Mutating a nanobody against a Streptomyces DUF5133 protein

The starting design is a nanobody that sits against a largely helical face of its target, a DUF5133 domain-containing protein from Streptomyces.

Target: MPDTSVVSRLIARYRAQEHRLLHAPHDEQARRTFEDTAYTLCVLMCERTAREAVLAAERYVRLQMASGPQNLTSRTTAEGC

Starting design: QVQLVESGGGLVQAGGTLKLSCAASGSGFSIQFGAWYRQAPGKQRELVASITRSGSTDYADSVKGRFTISKDNAENTLYLRMNSLKPEDTAVYYCKALIEIDDDLDEYWGQGTQVTVSS

Here is the predicted structure of the unmutated complex.
Amino acid sequence: MPDTSVVSRLIARYRAQEHRLLHAPHDEQARRTFEDTAYTLCVLMCERTAREAVLAAERYVRLQMASGPQNLTSRTTAEGC
Amino acid sequence: QVQLVESGGGLVQAGGTLKLSCAASGSGFSIQFGAWYRQAPGKQRELVASITRSGSTDYADSVKGRFTISKDNAENTLYLRMNSLKPEDTAVYYCKALIEIDDDLDEYWGQGTQVTVSS
Repeated sequence: MPDTSVVSRLIARYRAQEHRLLHAPHDEQARRTFEDTAYTLCVLMCERTAREAVLAAERYVRLQMASGPQNLTSRTTAEGC
Repeated sequence: QVQLVESGGGLVQAGGTLKLSCAASGSGFSIQFGAWYRQAPGKQRELVASITRSGSTDYADSVKGRFTISKDNAENTLYLRMNSLKPEDTAVYYCKALIEIDDDLDEYWGQGTQVTVSS
């Protein structure tokens, strides 16, 4: 199960980087950094695209904040992606 | 198969410096995400620092400017350099890595290394 603190920080970073690129679309360093954040979310959330990973990450954090991670009924599902 | 072995902890005076290492045993794999956590007695384990595959870093507010996470991809080793140590940094420090082996991605933890900062 991904660390909620890590996922939350990555979501915030992703959204800030997305915003930065809208205002500076030709900044190659910012684009590489954004792609790295997107890839990391894909790895953590076991999703193939940045869009799917971000949405899954946001849902995950929302559910964890509502019920707490210690209350999960299923804890040992497939770990590998 | 893969084991994370932590080292570099110990006793140091306030203001001192330590460098923690977390070596992943074996070869033929890659670290996709690395992190250091710490747990002080009677407290919850907290994230200290993280590093992505490409080397982007993030830090807890309490350690920003004092701690530096890094990695060596050739040696599959994570590092945490801790400068300007405070008694509040006293804790057991754990490394965590997400490691891909043969298309399987799994989470690995070290056993922990004690850091004690005296006033």

Numbering is sequential along each chain, not by an antibody scheme. The binder's CDR2 loop meets target Arg9, Arg13, Asp36, Tyr39 and Thr40. CDR1 touches target Val6, Tyr39 and Thr40, CDR3 rests on target Val43 and Leu44, and the framework reaches target Asp3 and Val6.

Every structure and effect on binding here is computed, not measured. Each design mutates the parent, the best binder so far, which changes only where stated.

1. Binder Arg53, in CDR2, hydrogen-bonds to and packs against target Tyr39. How does the Arg53 to Ser design bind compared with the parent? Result: Far more weakly, by prediction, with no reliable pose. Serine is probably too short to cover the tyrosine ring.

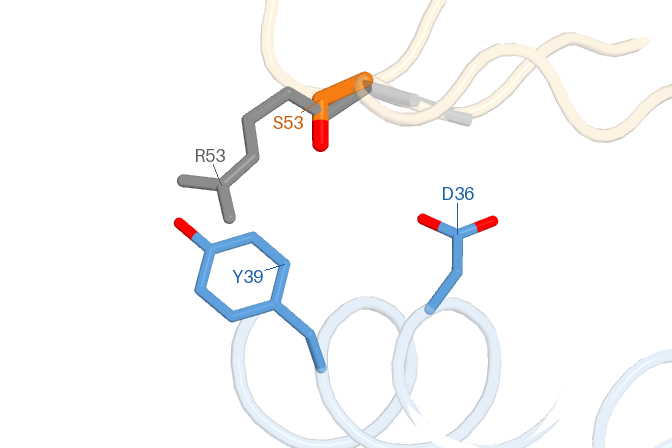
Arg53 to Ser, overlaid on the parent's pose near target Asp36 and Tyr39, with the old side chain gray, the new orange and target residues blue. Only one of the repeated predictions is pictured each time, with dashes for its possible hydrogen bonds; some don't hold up in repeat predictions, and the text doesn't count them.

2. Binder Thr52, in CDR2, hydrogen-bonds to target Asp36 and packs against it and Thr40. Following Thr52 to Ile, how does binding compare? Result: Predicted binding is much worse, and the binder's placement is uncertain. Isoleucine adds bulk and lacks the hydroxyl that likely satisfies the aspartate.

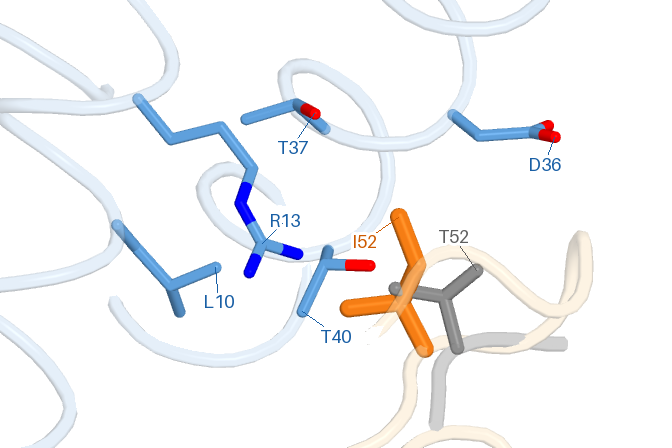
Thr52 to Ile, with target Arg13, Asp36 and Thr40.

3. Binder Ser54, in CDR2, hydrogen-bonds to and packs against target Asp36. Could Ser54 to Asn cost some grip? Result: No, the predicted grip tightens, and this becomes the parent. Asn54 still packs against the aspartate, and the hydrogen bond now involves backbone. Asparagine often suits tight turns and may steady this one.

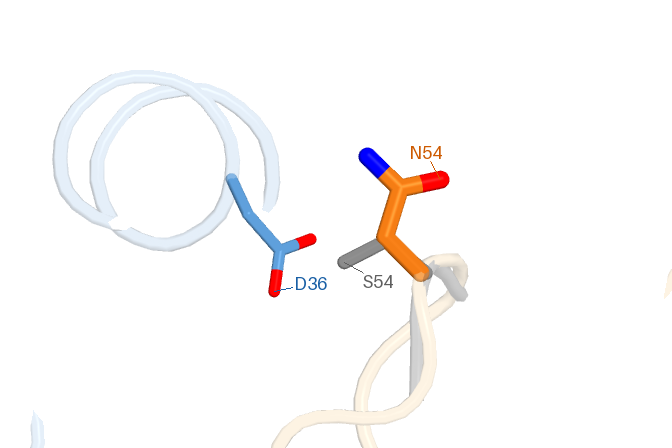
Ser54 to Asn, with target Asp36.

4. Is binding preserved, improved or reduced when binder Arg53, lying against target Tyr39, is mutated to Ile? Result: Sharply reduced in the prediction, with no dependable pose. A branched hydrophobic side chain apparently cannot replace arginine's long reach and flat, charged tip.

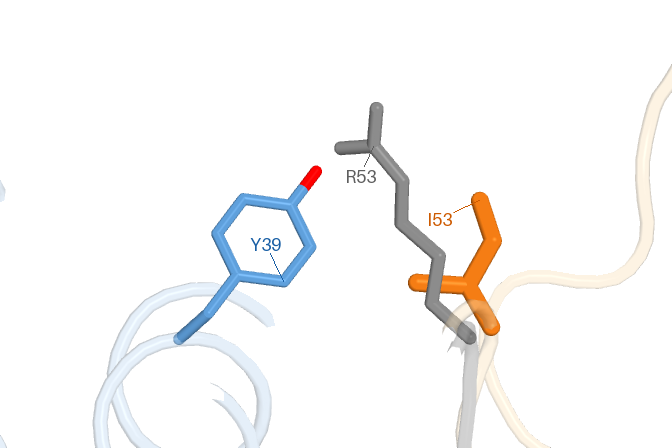
Arg53 to Ile, with target Tyr39.

5. Binder Asp106, in CDR3, grazes target Glu79 and Gly80. After Asp106 to Glu, how well does the design bind? Result: Predictions put it about level with the parent. Glu106 brushes target Ala78 and Gly80, so the same charge on a longer arm seems to add little.

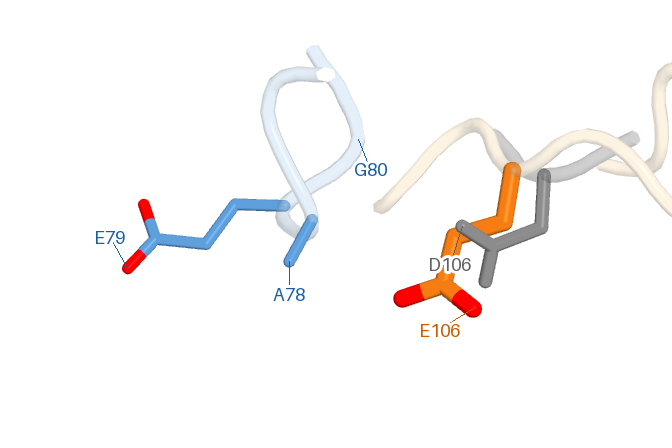
Asp106 to Glu, with target Ala78, Glu79 and Gly80.

6. Binder Thr52 hydrogen-bonds to target Asp36 and rests on Thr40. How does the Thr52 to Val design compare? Result: It is predicted to bind far more weakly and finds no convincing pose. Valine has nearly threonine's shape, which points to the hydroxyl as the missing piece.

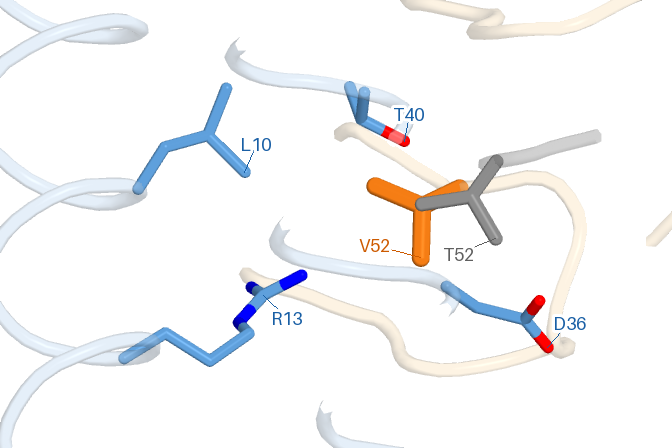
Thr52 to Val, with target Arg13, Asp36 and Thr40.

7. Binder Tyr59, in CDR2, makes a backbone hydrogen bond with target Arg9. Following Tyr59 to Asp, how does the binder fare? Result: Computed binding is comparable. Asp59 keeps that bond, although binder Thr57 loses its backbone bond to target Arg13. The tyrosine ring seems dispensable.

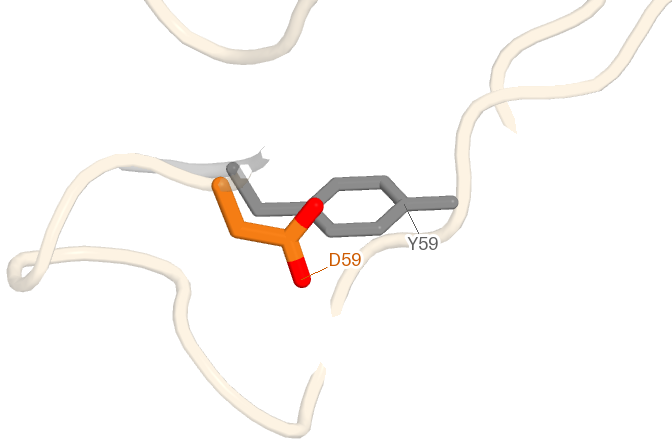
Tyr59 to Asp, with no target residue close enough to draw.

8. Binder Asp58, in CDR2, forms salt bridges with target Arg9 and Arg13. Could Asp58 to Lys weaken the hold? Result: Yes, the predicted hold loosens greatly, and no pose is trustworthy. A positive charge facing both arginines probably turns attraction into repulsion.

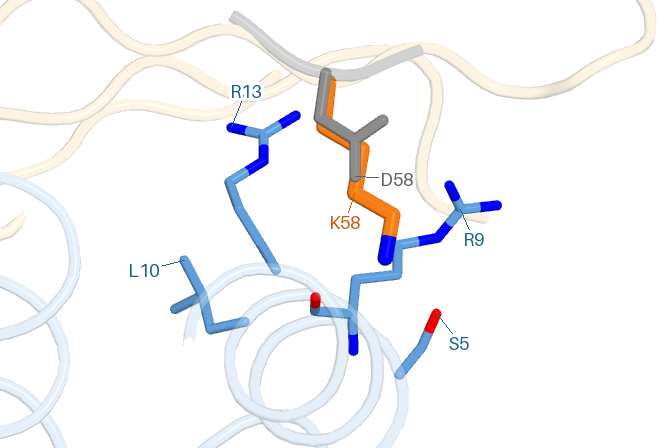
Asp58 to Lys, overlaid on the parent's pose near target Arg9 and Arg13.

9. Binder Asn54 bonds to and packs against target Asp36, while binder Asp106 skims target Glu79 and Gly80. Is binding preserved, improved or reduced by Asn54 to Ile with Asp106 to Tyr? Result: Preserved, as modelled. Ile54 packs against target Arg32 and Asp36 without the hydrogen bond, and Tyr106 lies along target Ala78, Glu79 and Gly80. Binder Arg53 also loses its hydrogen bond to target Tyr39. Added packing may offset the lost bonds.

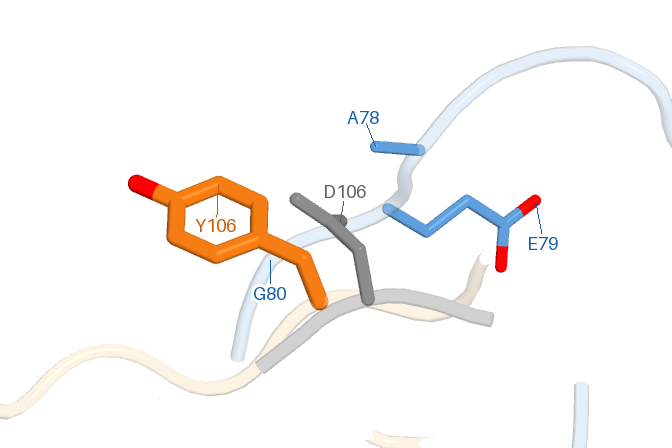
Asp106 to Tyr, with target Ala78, Glu79 and Gly80.

10. Binder Thr57, in CDR2, has a backbone hydrogen bond with target Arg13, and binder Leu98, in CDR3, packs against target Leu44. After Thr57 to Met and Leu98 to Val, how well does it bind? Result: About as well as before, by prediction. Met57 keeps the bond, and Val98 touches target Val43 instead. Binder Gln32 and Phe33 now reach target Val43 and Leu44 respectively, perhaps making up for the smaller side chain.

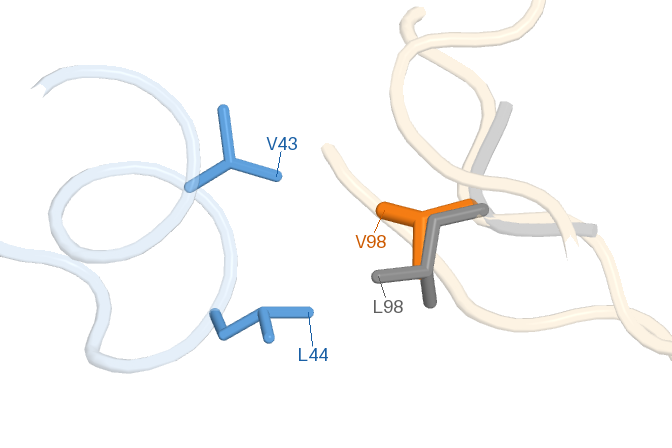
Leu98 to Val, with target Val43 and Leu44.

11. Binder Thr52 sits against target Asp36 and Thr40. How does the Thr52 to His design bind beside the parent? Result: Far more weakly in the model, without a settled pose. Histidine can donate a hydrogen bond, but its ring is probably too large here.

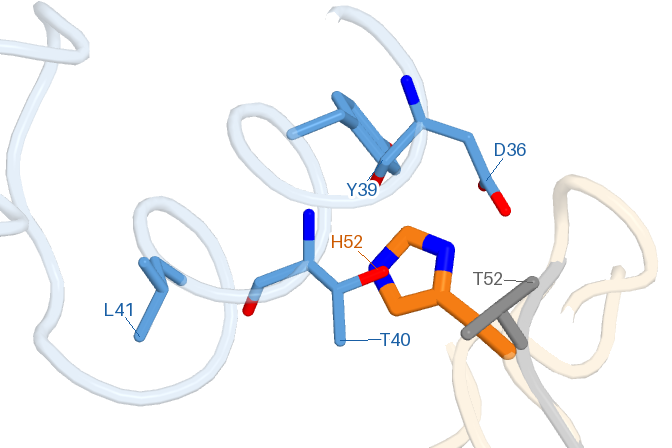
Thr52 to His, overlaid on the parent's pose near target Asp36, Tyr39 and Thr40.

12. Binder Arg53 bonds to and packs against target Tyr39, and binder Thr57 has its backbone bond with target Arg13. Following Arg53 to His and Thr57 to Asn, how does binding compare? Result: It is predicted to be much worse. His53 touches the tyrosine without a hydrogen bond, and Asn57 keeps the backbone bond. Earlier designs cast suspicion on losing arginine, though this pair cannot separate the effects.

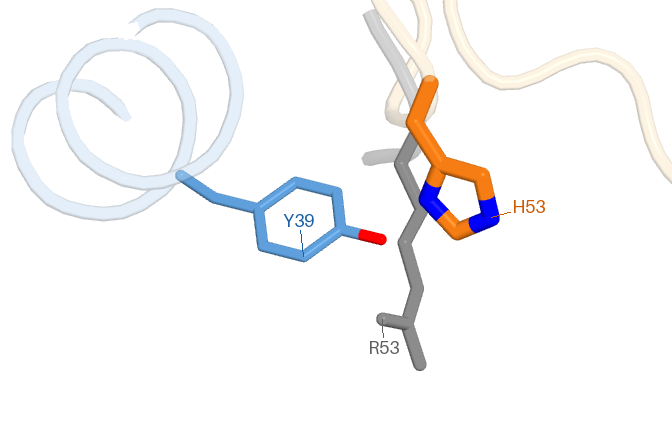
Arg53 to His, with target Tyr39.

13. Binder Thr57 and Asp58 together engage target Arg13, and Asp58 also pairs with target Arg9. Could Thr57 to Ile with Asp58 to Lys cost some grip? Result: Yes, the computed grip is far looser, and the binder sits differently. Ile57 makes no lasting contact, and Lys58 lies against target Asp3. Charge reversal could suffice as the cause, since it is damaging alone.

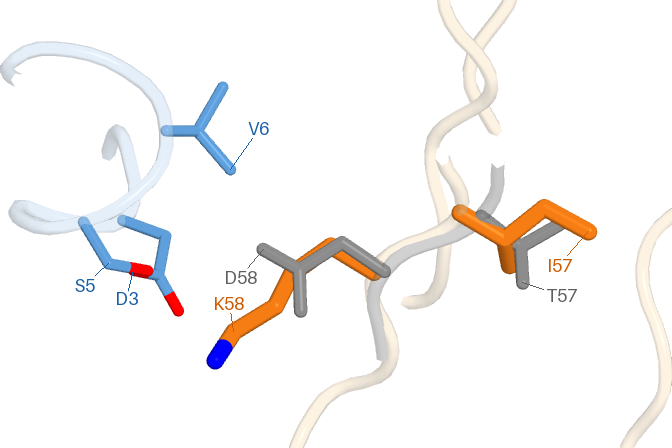
Thr57 to Ile and Asp58 to Lys, with the parent overlaid on the new pose near target Asp3, Ser5 and Val6.

14. Binder Gln32, in CDR1, hydrogen-bonds to and packs against target Tyr39, while binder Leu98 touches target Leu44. Is binding preserved, improved or reduced by Gln32 to Glu with Leu98 to Asn? Result: Improved, by prediction, and this becomes the parent. Glu32 keeps the tyrosine contacts and, like Asn98, packs against target Val43. Binder Phe33 gains target Leu44, while binder Arg53 loses its hydrogen bond to target Tyr39. Glutamate may accept the tyrosine's hydrogen bond better, but neither mutation can be credited alone.

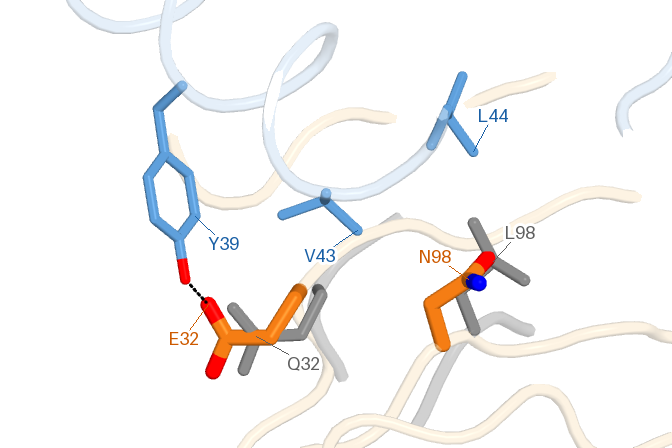
Gln32 to Glu and Leu98 to Asn, with target Tyr39, Val43 and Leu44.

15. Binder Asp58 pairs with target Arg9 and Arg13. Binder Leu105, in CDR3, packs against target Val43 and Cys81 and bonds to the latter backbone to backbone. After Asp58 to Tyr and Leu105 to Ile, how well does it bind? Result: Much less well, the prediction suggests, with no reliable pose. Losing the salt bridges is a likely cause, though isoleucine's different branching may contribute.

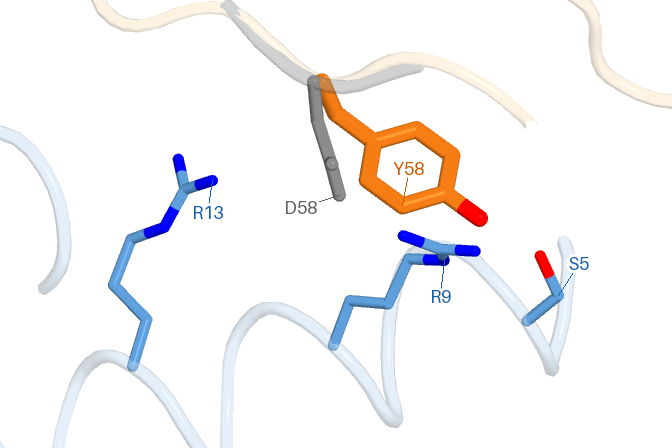
Asp58 to Tyr, overlaid on the parent's pose near target Ser5, Arg9 and Arg13.

16. Binder Thr52 still hydrogen-bonds to target Asp36 and touches Thr40. How does the Thr52 to Pro design compare? Result: Predicted binding is far weaker, and its placement is unresolved. Proline has no hydrogen-bond donor and may also distort the loop.

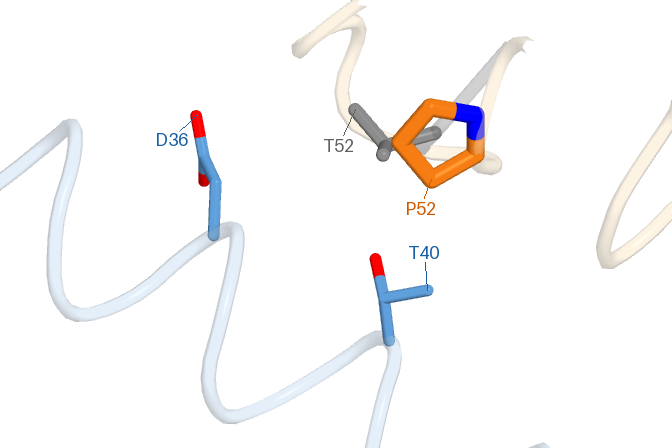
Thr52 to Pro, with target Asp36 and Thr40.

17. Binder Arg53 packs against target Tyr39, and binder Ser56, in CDR2, hydrogen-bonds to target Asp36. Following Arg53 to Ser and Ser56 to His, how does the binder fare? Result: Much worse in predicted binding, with no convincing pose. Ser53 alone is harmful in an earlier design, so the effect of His56 remains unclear.

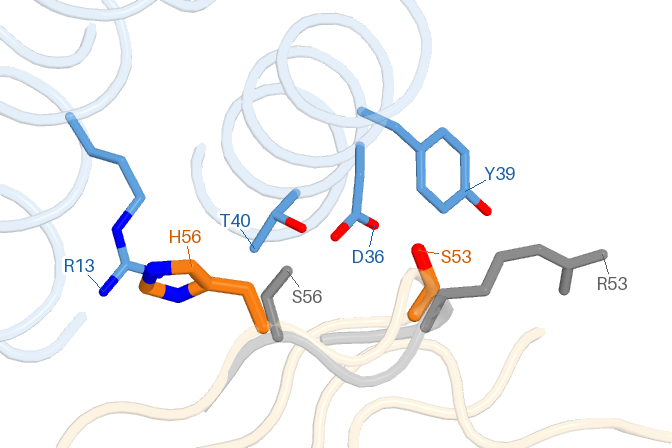
Arg53 to Ser and Ser56 to His, overlaid on the parent's pose near target Arg13, Asp36, Tyr39 and Thr40.

18. Binder Tyr59 has a backbone hydrogen bond with target Arg9. Could Tyr59 to Arg loosen the grip? Result: No, the predicted grip stays about the same, although Arg59 only brushes that arginine. With either charge tolerated, this side chain probably matters little.

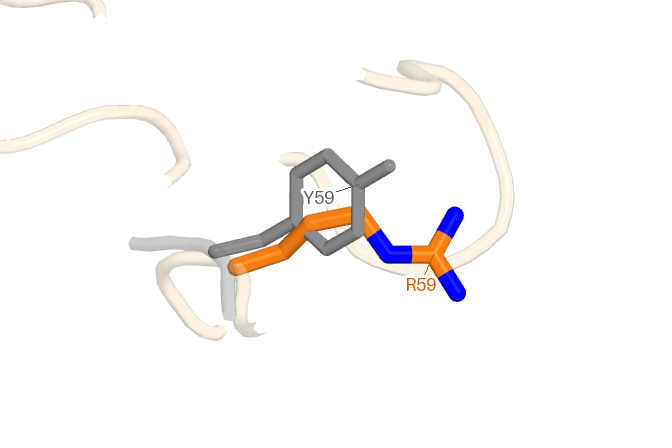
Tyr59 to Arg, with no target residue close enough to draw.

The best overall is design 14, carrying Gln32 to Glu, Ser54 to Asn and Leu98 to Asn. It has a confidently modelled interface and is predicted to bind far better than the start.

Final design: QVQLVESGGGLVQAGGTLKLSCAASGSGFSIEFGAWYRQAPGKQRELVASITRNGSTDYADSVKGRFTISKDNAENTLYLRMNSLKPEDTAVYYCKANIEIDDDLDEYWGQGTQVTVSS

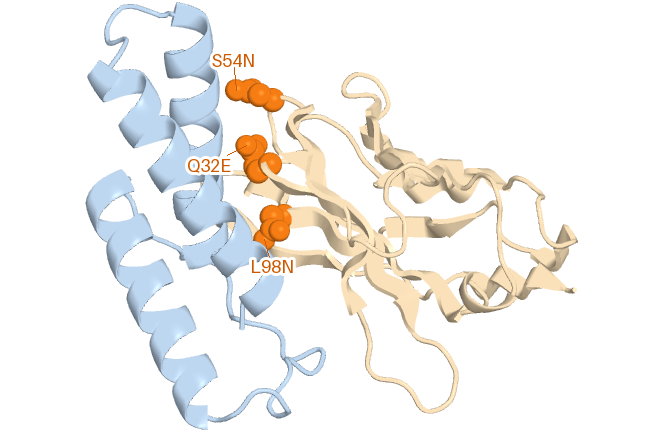
The final complex, with the target pale blue, the binder pale orange and side chains that differ from the start as orange spheres.

The predictions favor a CDR2 matched to the target's polar residues. That means a small hydroxyl-bearing side chain, threonine, at binder 52 for target Asp36, and an acid at 58 for target Arg9 and Arg13. They favor arginine at 53 against target Tyr39, even without its hydrogen bond, and asparagine over serine at 54. Glu32 and Asn98 are favored as a pair near target Tyr39 and Val43, while binder Phe33 and Leu105 cover the hydrophobic patch around target Val43 and Leu44. Binder positions 59 and 106 appear tolerant. The changes to avoid, by prediction, are nonpolar or bulky residues at 52, shorter replacements for Arg53, and a positive charge at 58.